# Recognition of a gamma-butyrobetaine hydroxylase-like domain by a minibinder

The starting design is an 85-residue minibinder that lays its β-strands against a gamma-butyrobetaine hydroxylase-like N-terminal domain-containing protein from Candidatus Marinimicrobia.

Target sequence: MHILDVQQFPTGLAIRWDDAKESFIEYKPLRDACPCANCSGESDIFGTKYFGIKRKKNEQSYHLVSVQKVGHYAIQLAWADKHDSGIYTYELLRQIDLSENAK

Starting binder sequence: GITVKLLYDPEDRVAILDIRMRGRRRIELARFVDDRWIVNFIINGHRWRAVIEIDRNDRASMTLTDLNSGVIYTFRNEDMEVILP

Modelled complex:
């Protein structure tokens, strides 16, 4: 499946899919689901967190600046806190949407 | 176990590693360097390096190294889900 259209709204990202489904994902759950290593909070085998470069999130962490397609499988999101390493596969975006709708 | 999905687009020269291990998931864009696709990431407090080779028939192999412990895992094409356009 592929994205036909993506639009940034003040509170979230609207996605229209080629299978006739539509998704709206708010920026907080979208940012909190970022699958890059820096965003996921890590601990070593002794319970000590290892985040040598992790920044604390602020209001700008939830402000989306841009969306870029990556090949045929994903989008890359850039946030106003300068975080731009998040690669979201279309499968992940569908999973986030389903999880948020189940709440 | 370790679940590996490689999303490969040879025309656009894009490779995305979607890996699940030890209760964590990482999705990373691979860099193409010296005929290899390379990903670095952190899981469970360890630094990991994946080196992926993709041949002319779009078959992949991967060496996954825990840079902290030195443990090495190898994956043949049949050990991974390789996704093409």

Binder Ile27 nestles among target Pro35, Ile87, Thr89 and Leu92, while both ends of the binder gather around target Tyr73. Binder Lys5 and Arg25 form salt bridges with target Glu91. All structures and binding effects here come from evaluating computer models, not from measurement.

## Variant 1

The binder edits Asp12→Ser and Asn44→Gln are predicted to destabilize the starting complex greatly. Asp12 only grazes target Gly71 and His72, whereas Asn44 makes a backbone hydrogen bond with target Glu42. The variant cannot be placed reliably, so the role of each loop edit is unclear.

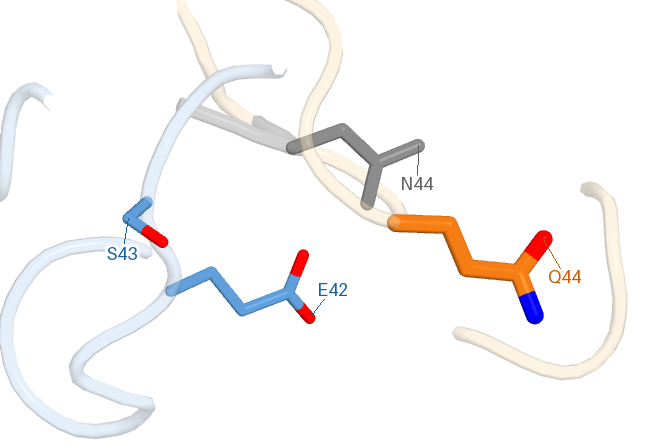
Asn44→Gln, with the old side chain gray, the new one orange, and target Glu42 and Ser43 blue. Throughout, dashed lines are the polar contacts of just the one model drawn; some don't hold up in repeat predictions, and the text doesn't count them.

## Variant 2

For Leu29→Gly with Phe41→Tyr, the predicted effect is positive, and this variant becomes the current lead. Glycine gives up most of leucine's contact with target Ile87, while tyrosine sits more fully against target Ala37. The binder shifts, bringing its Val14 and Ile16 onto target Val70 and losing contacts with target Glu42. The benefit may come from this repositioning.

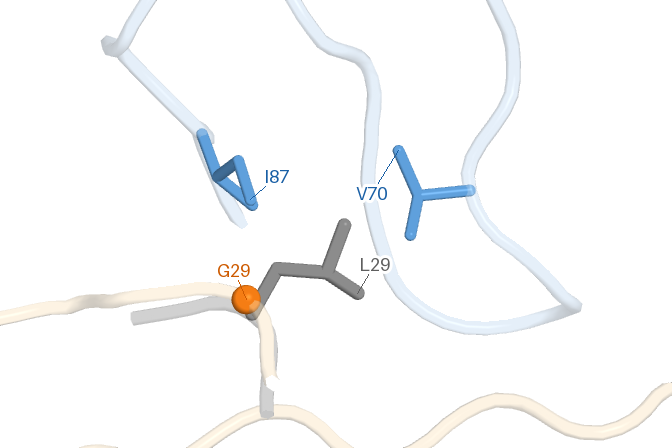
Leu29→Gly beside target Val70 and Ile87.

## Variant 3

His46→Asn and Trp48→Phe have a strongly negative predicted effect. In the current lead, these sixth-strand residues cover a target loop, histidine meeting its Tyr50 and tryptophan its Asp44 and Phe46. Smaller side chains may cover it poorly, though no dependable pose emerges.

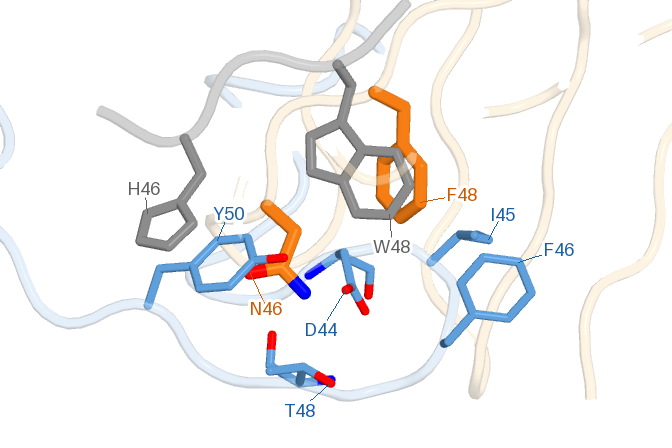
His46→Asn and Trp48→Phe near target Asp44, Phe46 and Tyr50.

## Variant 4

Together, Arg26→Lys, Ile27→Leu and Leu64→Phe are predicted to destabilize the complex severely, leaving its geometry uncertain. Before editing, Arg26 bonds to the backbone of target Ser43, Ile27 pairs backbones with target Pro35, and Leu64 touches target Phe46. Leucine favors strands less than isoleucine, one possible cause among several.

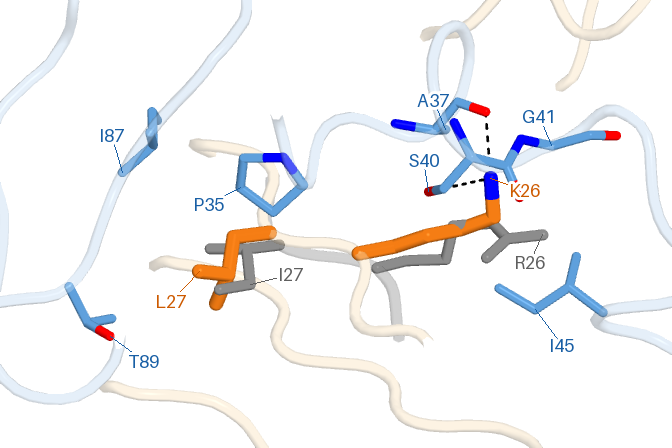
Arg26→Lys and Ile27→Leu among target Pro35, Ala37, Ser40 and Ile87.

## Variant 5

With Arg25→Glu and Gly29→Glu, the predicted effect is large and negative. An acid replaces a salt-bridge partner of target Glu91, and another appears near hydrophobic target Ile87. Repulsion and the cost of burying charge are plausible, but no trustworthy pose confirms either.

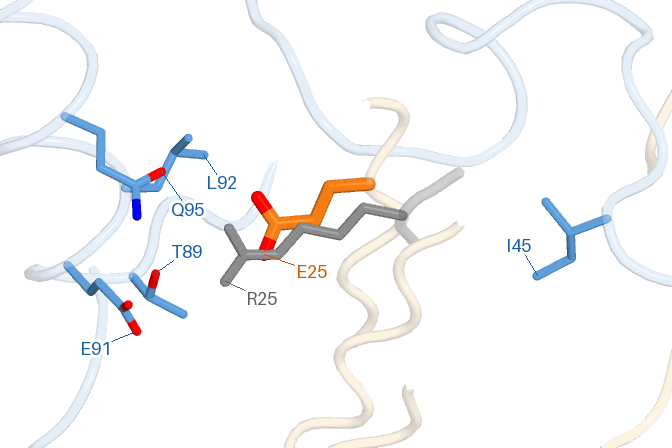
Arg25→Glu near target Glu91, Leu92 and Gln95.

## Variant 6

Asp12→Gly, Arg25→Ser and Arg26→Gln are predicted to destabilize the complex greatly. Asp12 has little contact to lose, but the arginines engage target Glu91 and the target stretch from Ala37 to Ser43. Their removal may explain why the binder finds no convincing placement.

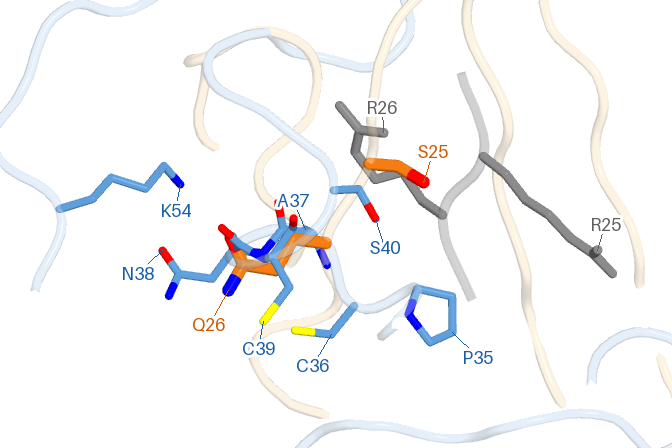
Arg25→Ser and Arg26→Gln beside target Pro35, Ala37 and Ser40.

## Variant 7

Met21→Phe, Arg26→Phe and Trp48→Asn are predicted to stabilize the complex greatly, and all enter the current lead. Where methionine reaches only target Phe46, Phe21 also meets target Ser43, Ile45 and Gly47. Binder Phe26 retains contact with target Ala37, and Asn48 exchanges tryptophan's packing for a hydrogen bond to target Tyr50. A broad ring at 21 seems to suit this loop, although no edit is isolated.

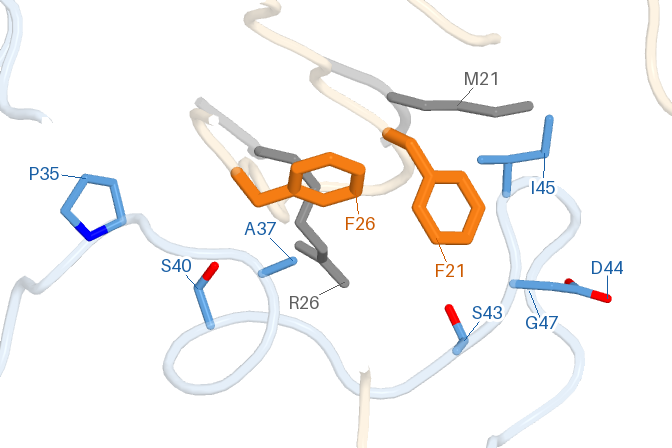
Met21→Phe and Arg26→Phe with target Ala37, Ser43, Ile45 and Gly47.

## Variant 8

The predicted effect of Leu7→Ile, Arg24→Glu and Ile83→Trp is negative. Ile7 still touches target Tyr73, and Glu24 adds hydrogen bonds to target Glu42 and Ser43. Trp83 leans on target Tyr73, but the backbone bonds to that residue from binder positions 8 and 83 disappear, perhaps outweighing the gains.

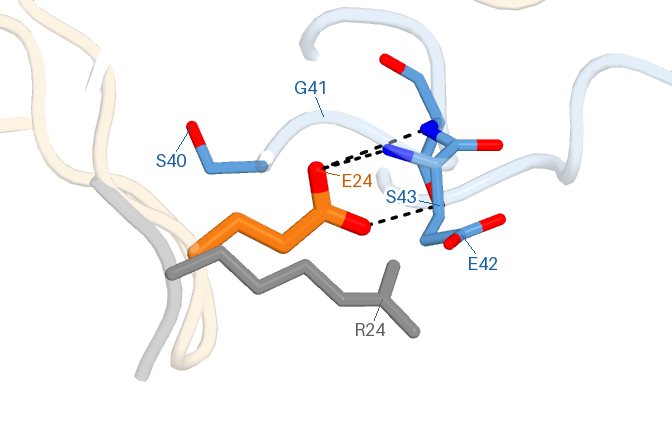
Arg24→Glu alongside target Ser40 through Ser43.

## Variant 9

Combining Asp9→Ser, Arg20→His and Leu84→Arg is predicted to destabilize the complex sharply. Ser9 loses the hydrogen bond to target His72, and the shorter, mostly neutral His20 loses the salt bridge to target Glu91. Position 84 remains marginal, so these polar losses are likelier causes.

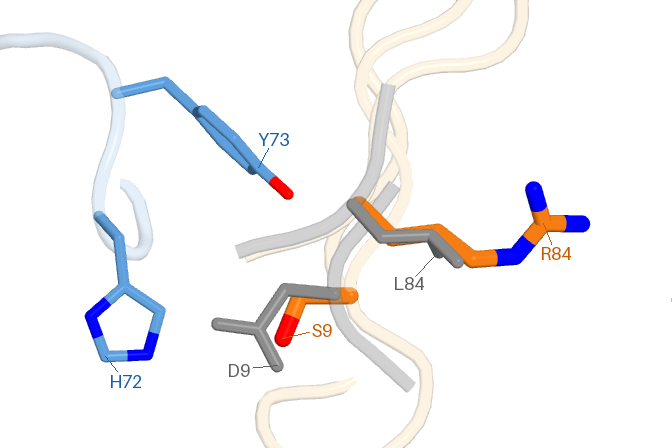
Asp9→Ser and Leu84→Arg near target His72 and Tyr73.

## Variant 10

Leu7→Phe with Phe21→Met has a strongly negative predicted effect. Phe7 keeps contact with target Tyr73 and adds target Thr89, but Met21 makes no lasting contact and binder Ile2 leaves target Ile45. The extra packing apparently cannot compensate for releasing the target loop.

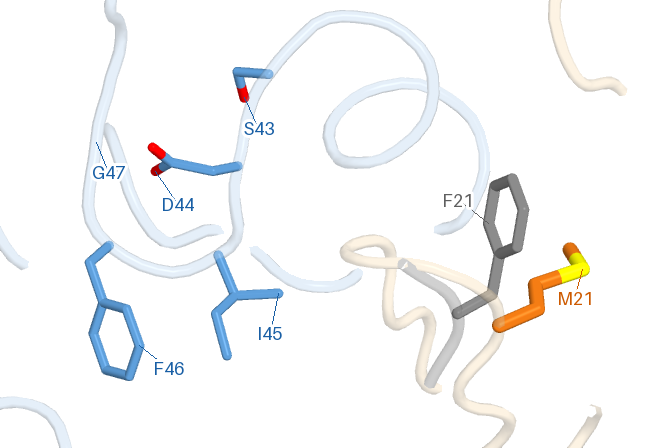
Phe21→Met beside target Ser43 through Gly47.

## Variant 11

Arg22→Lys and Ile83→Asn are predicted to destabilize the complex substantially. Position 22 loses only a glancing contact with target Phe46, while position 83 loses its backbone bond to target Tyr73. Asparagine, a poor strand former, may loosen the binder's last strand.

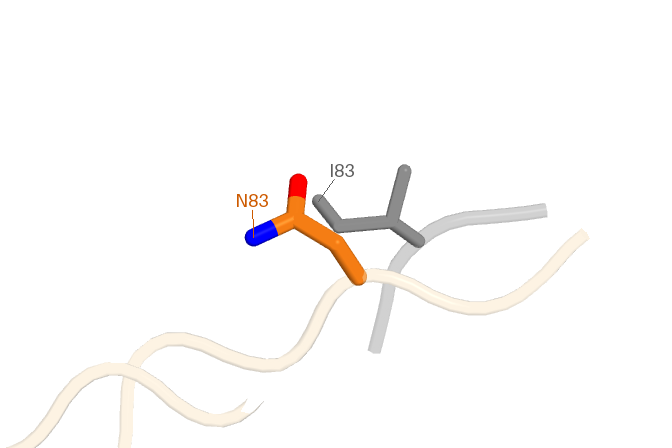
Ile83→Asn, with no target residue near enough to draw.

## Variant 12

For Leu7→Asp, Phe21→Ile and Arg24→His, the predicted effect is strongly negative. In a shifted pose, Asp7 bonds to target His72 and His24 to the backbone of target Asp44. However, Ile21 reaches only target Ile45 and Phe46, and binder Tyr8 loses its backbone bond to target Tyr73. The new bonds appear a poor exchange.

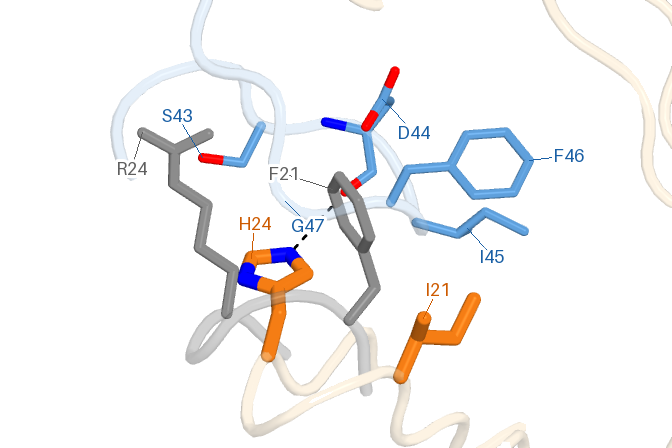
Phe21→Ile and Arg24→His near target Asp44, Ile45 and Phe46.

## Variant 13

The pair Phe21→Met and His46→Arg is predicted to destabilize the complex. Methionine again lets go of the loop around target Ile45, and arginine loses histidine's contact with target Tyr50. Rigid rings may suit both sites better than flexible chains.

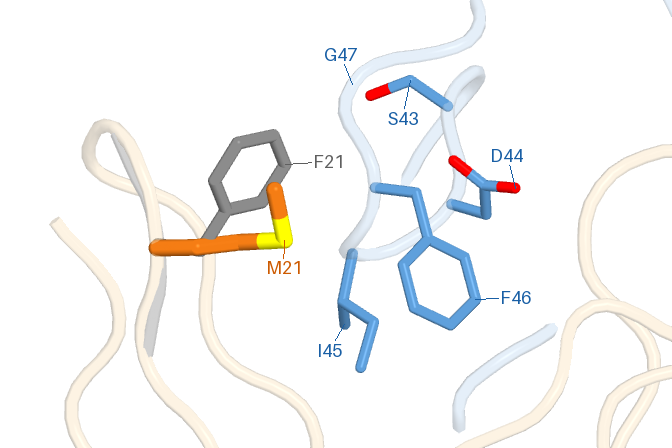
Phe21→Met with target Ser43, Ile45, Phe46 and Gly47.

## Variant 14

Arg20→Thr and Phe26→Lys carry a large negative predicted effect. Threonine cannot reproduce the salt bridge to target Glu91, and lysine puts a charge where a ring covers target Ala37. Either could matter, as the new arrangement is unresolved.

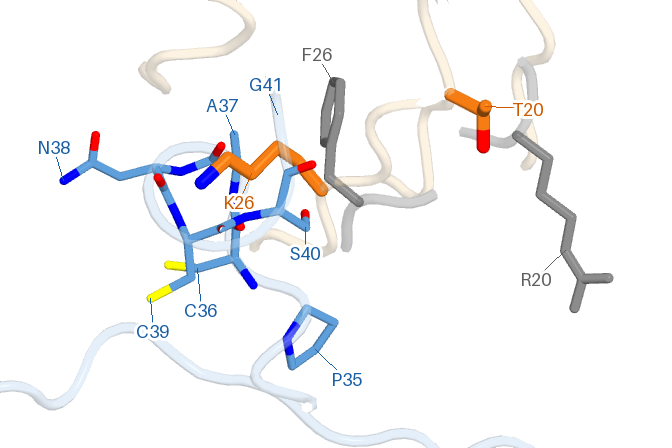
Arg20→Thr and Phe26→Lys with target Pro35 through Gly41.

## Variant 15

Tyr8→Glu and Ile27→Val are predicted to destabilize the complex severely, with no credible pose. Glutamate may disturb the strand that bonds to target Tyr73, while valine, one carbon smaller than isoleucine, may underfill the space among target Pro35, Ile87 and Thr89.

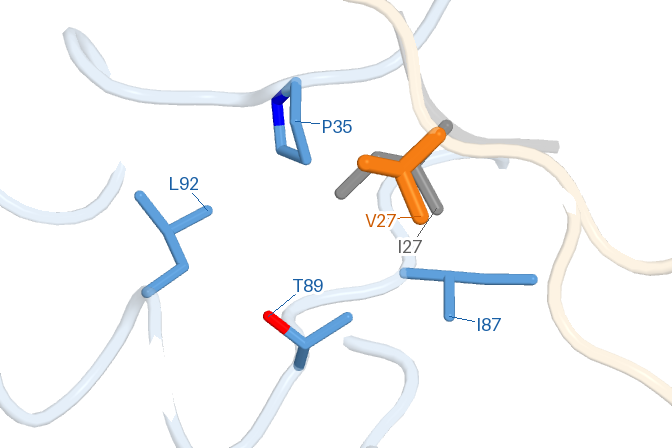
Ile27→Val among target Pro35, Ile87, Thr89 and Leu92.

## Variant 16

The predicted effect of Tyr8→Ala with Asp9→Pro is strongly negative. Their respective hydrogen bonds to target Tyr73 and His72 vanish. Proline lacks an amide hydrogen and restricts the backbone, so it plausibly distorts the first strand.

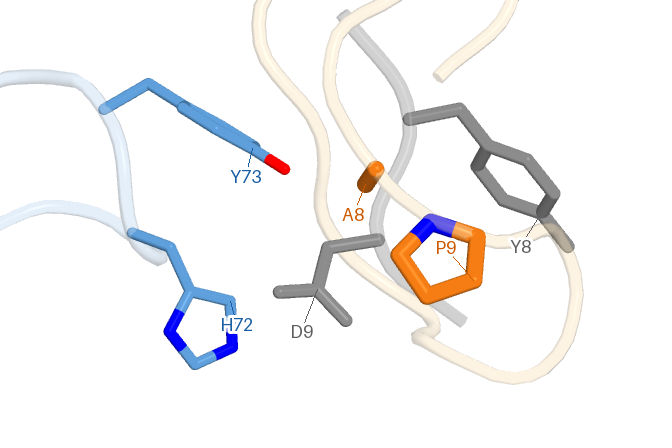
Tyr8→Ala and Asp9→Pro beside target His72 and Tyr73.

## Variant 17

Tyr8→Phe plus Glu28→Val is predicted to destabilize the complex greatly. Phe8 loses the backbone bond to target Tyr73 despite keeping a ring. Glu28 lies against target Cys36 and bonds to the backbone of target Ala37, whereas nonpolar valine merely brushes target Ile87. Both losses may contribute.

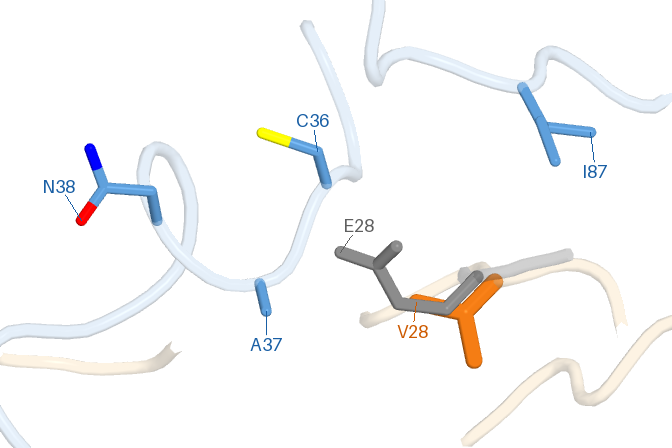
Glu28→Val near target Cys36, Ala37 and Ile87.

## Variant 18

With Arg25→Ile and Asn48→Thr, the predicted effect is large and negative. Ile25 keeps the backbone bond to target Ser40 but forfeits arginine's links to target Glu91 and Gln95, and Thr48 loses the bond to target Tyr50. Polar reach appears important at these sites.

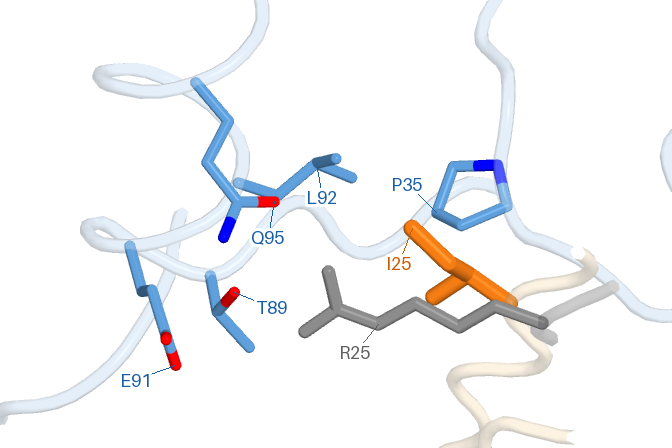
Arg25→Ile near target Glu91, Leu92 and Gln95.

## The final design and what the target favors

The best design is variant 7, carrying Leu29→Gly and Phe41→Tyr along with Met21→Phe, Arg26→Phe and Trp48→Asn. It is predicted to form a far more stable complex than the starting design, with a confidently modelled interface.

Final binder sequence: GITVKLLYDPEDRVAILDIRFRGRRFIEGARFVDDRWIVNYIINGHRNRAVIEIDRNDRASMTLTDLNSGVIYTFRNEDMEVILP

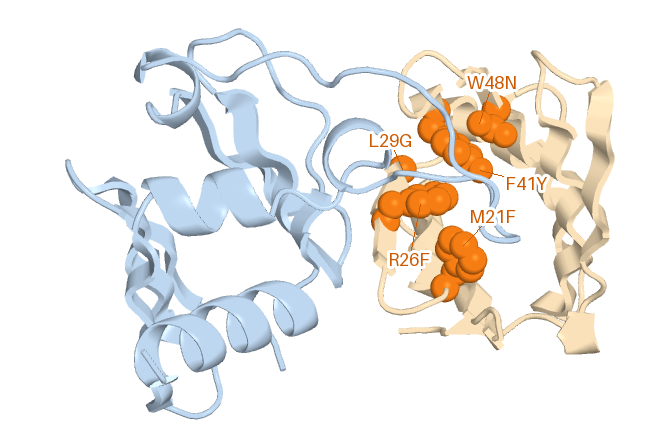
The final complex, with the target pale blue, the binder pale orange and edited side chains as orange spheres.

The predictions favor well-fitted nonpolar packing: binder Phe21 on the target loop from Ser43 to Gly47, rings at binder positions 26 and 41 over target Ala37, and binder Ile27 against target Pro35 and Ile87. Around this packing they favor specific polar partners: binder Arg20 and Arg25 for target Glu91, binder Asp9 for target His72, binder Glu28 for the backbone of target Ala37, and binder Asn48 for target Tyr50.

They disfavor removing those arginines, replacing the ring at 21 with methionine or isoleucine, and disturbing the backbone bonds from binder positions 8 and 83 to target Tyr73, even when new contacts form elsewhere. Because every variant combines edits, these preferences for individual positions remain inferences.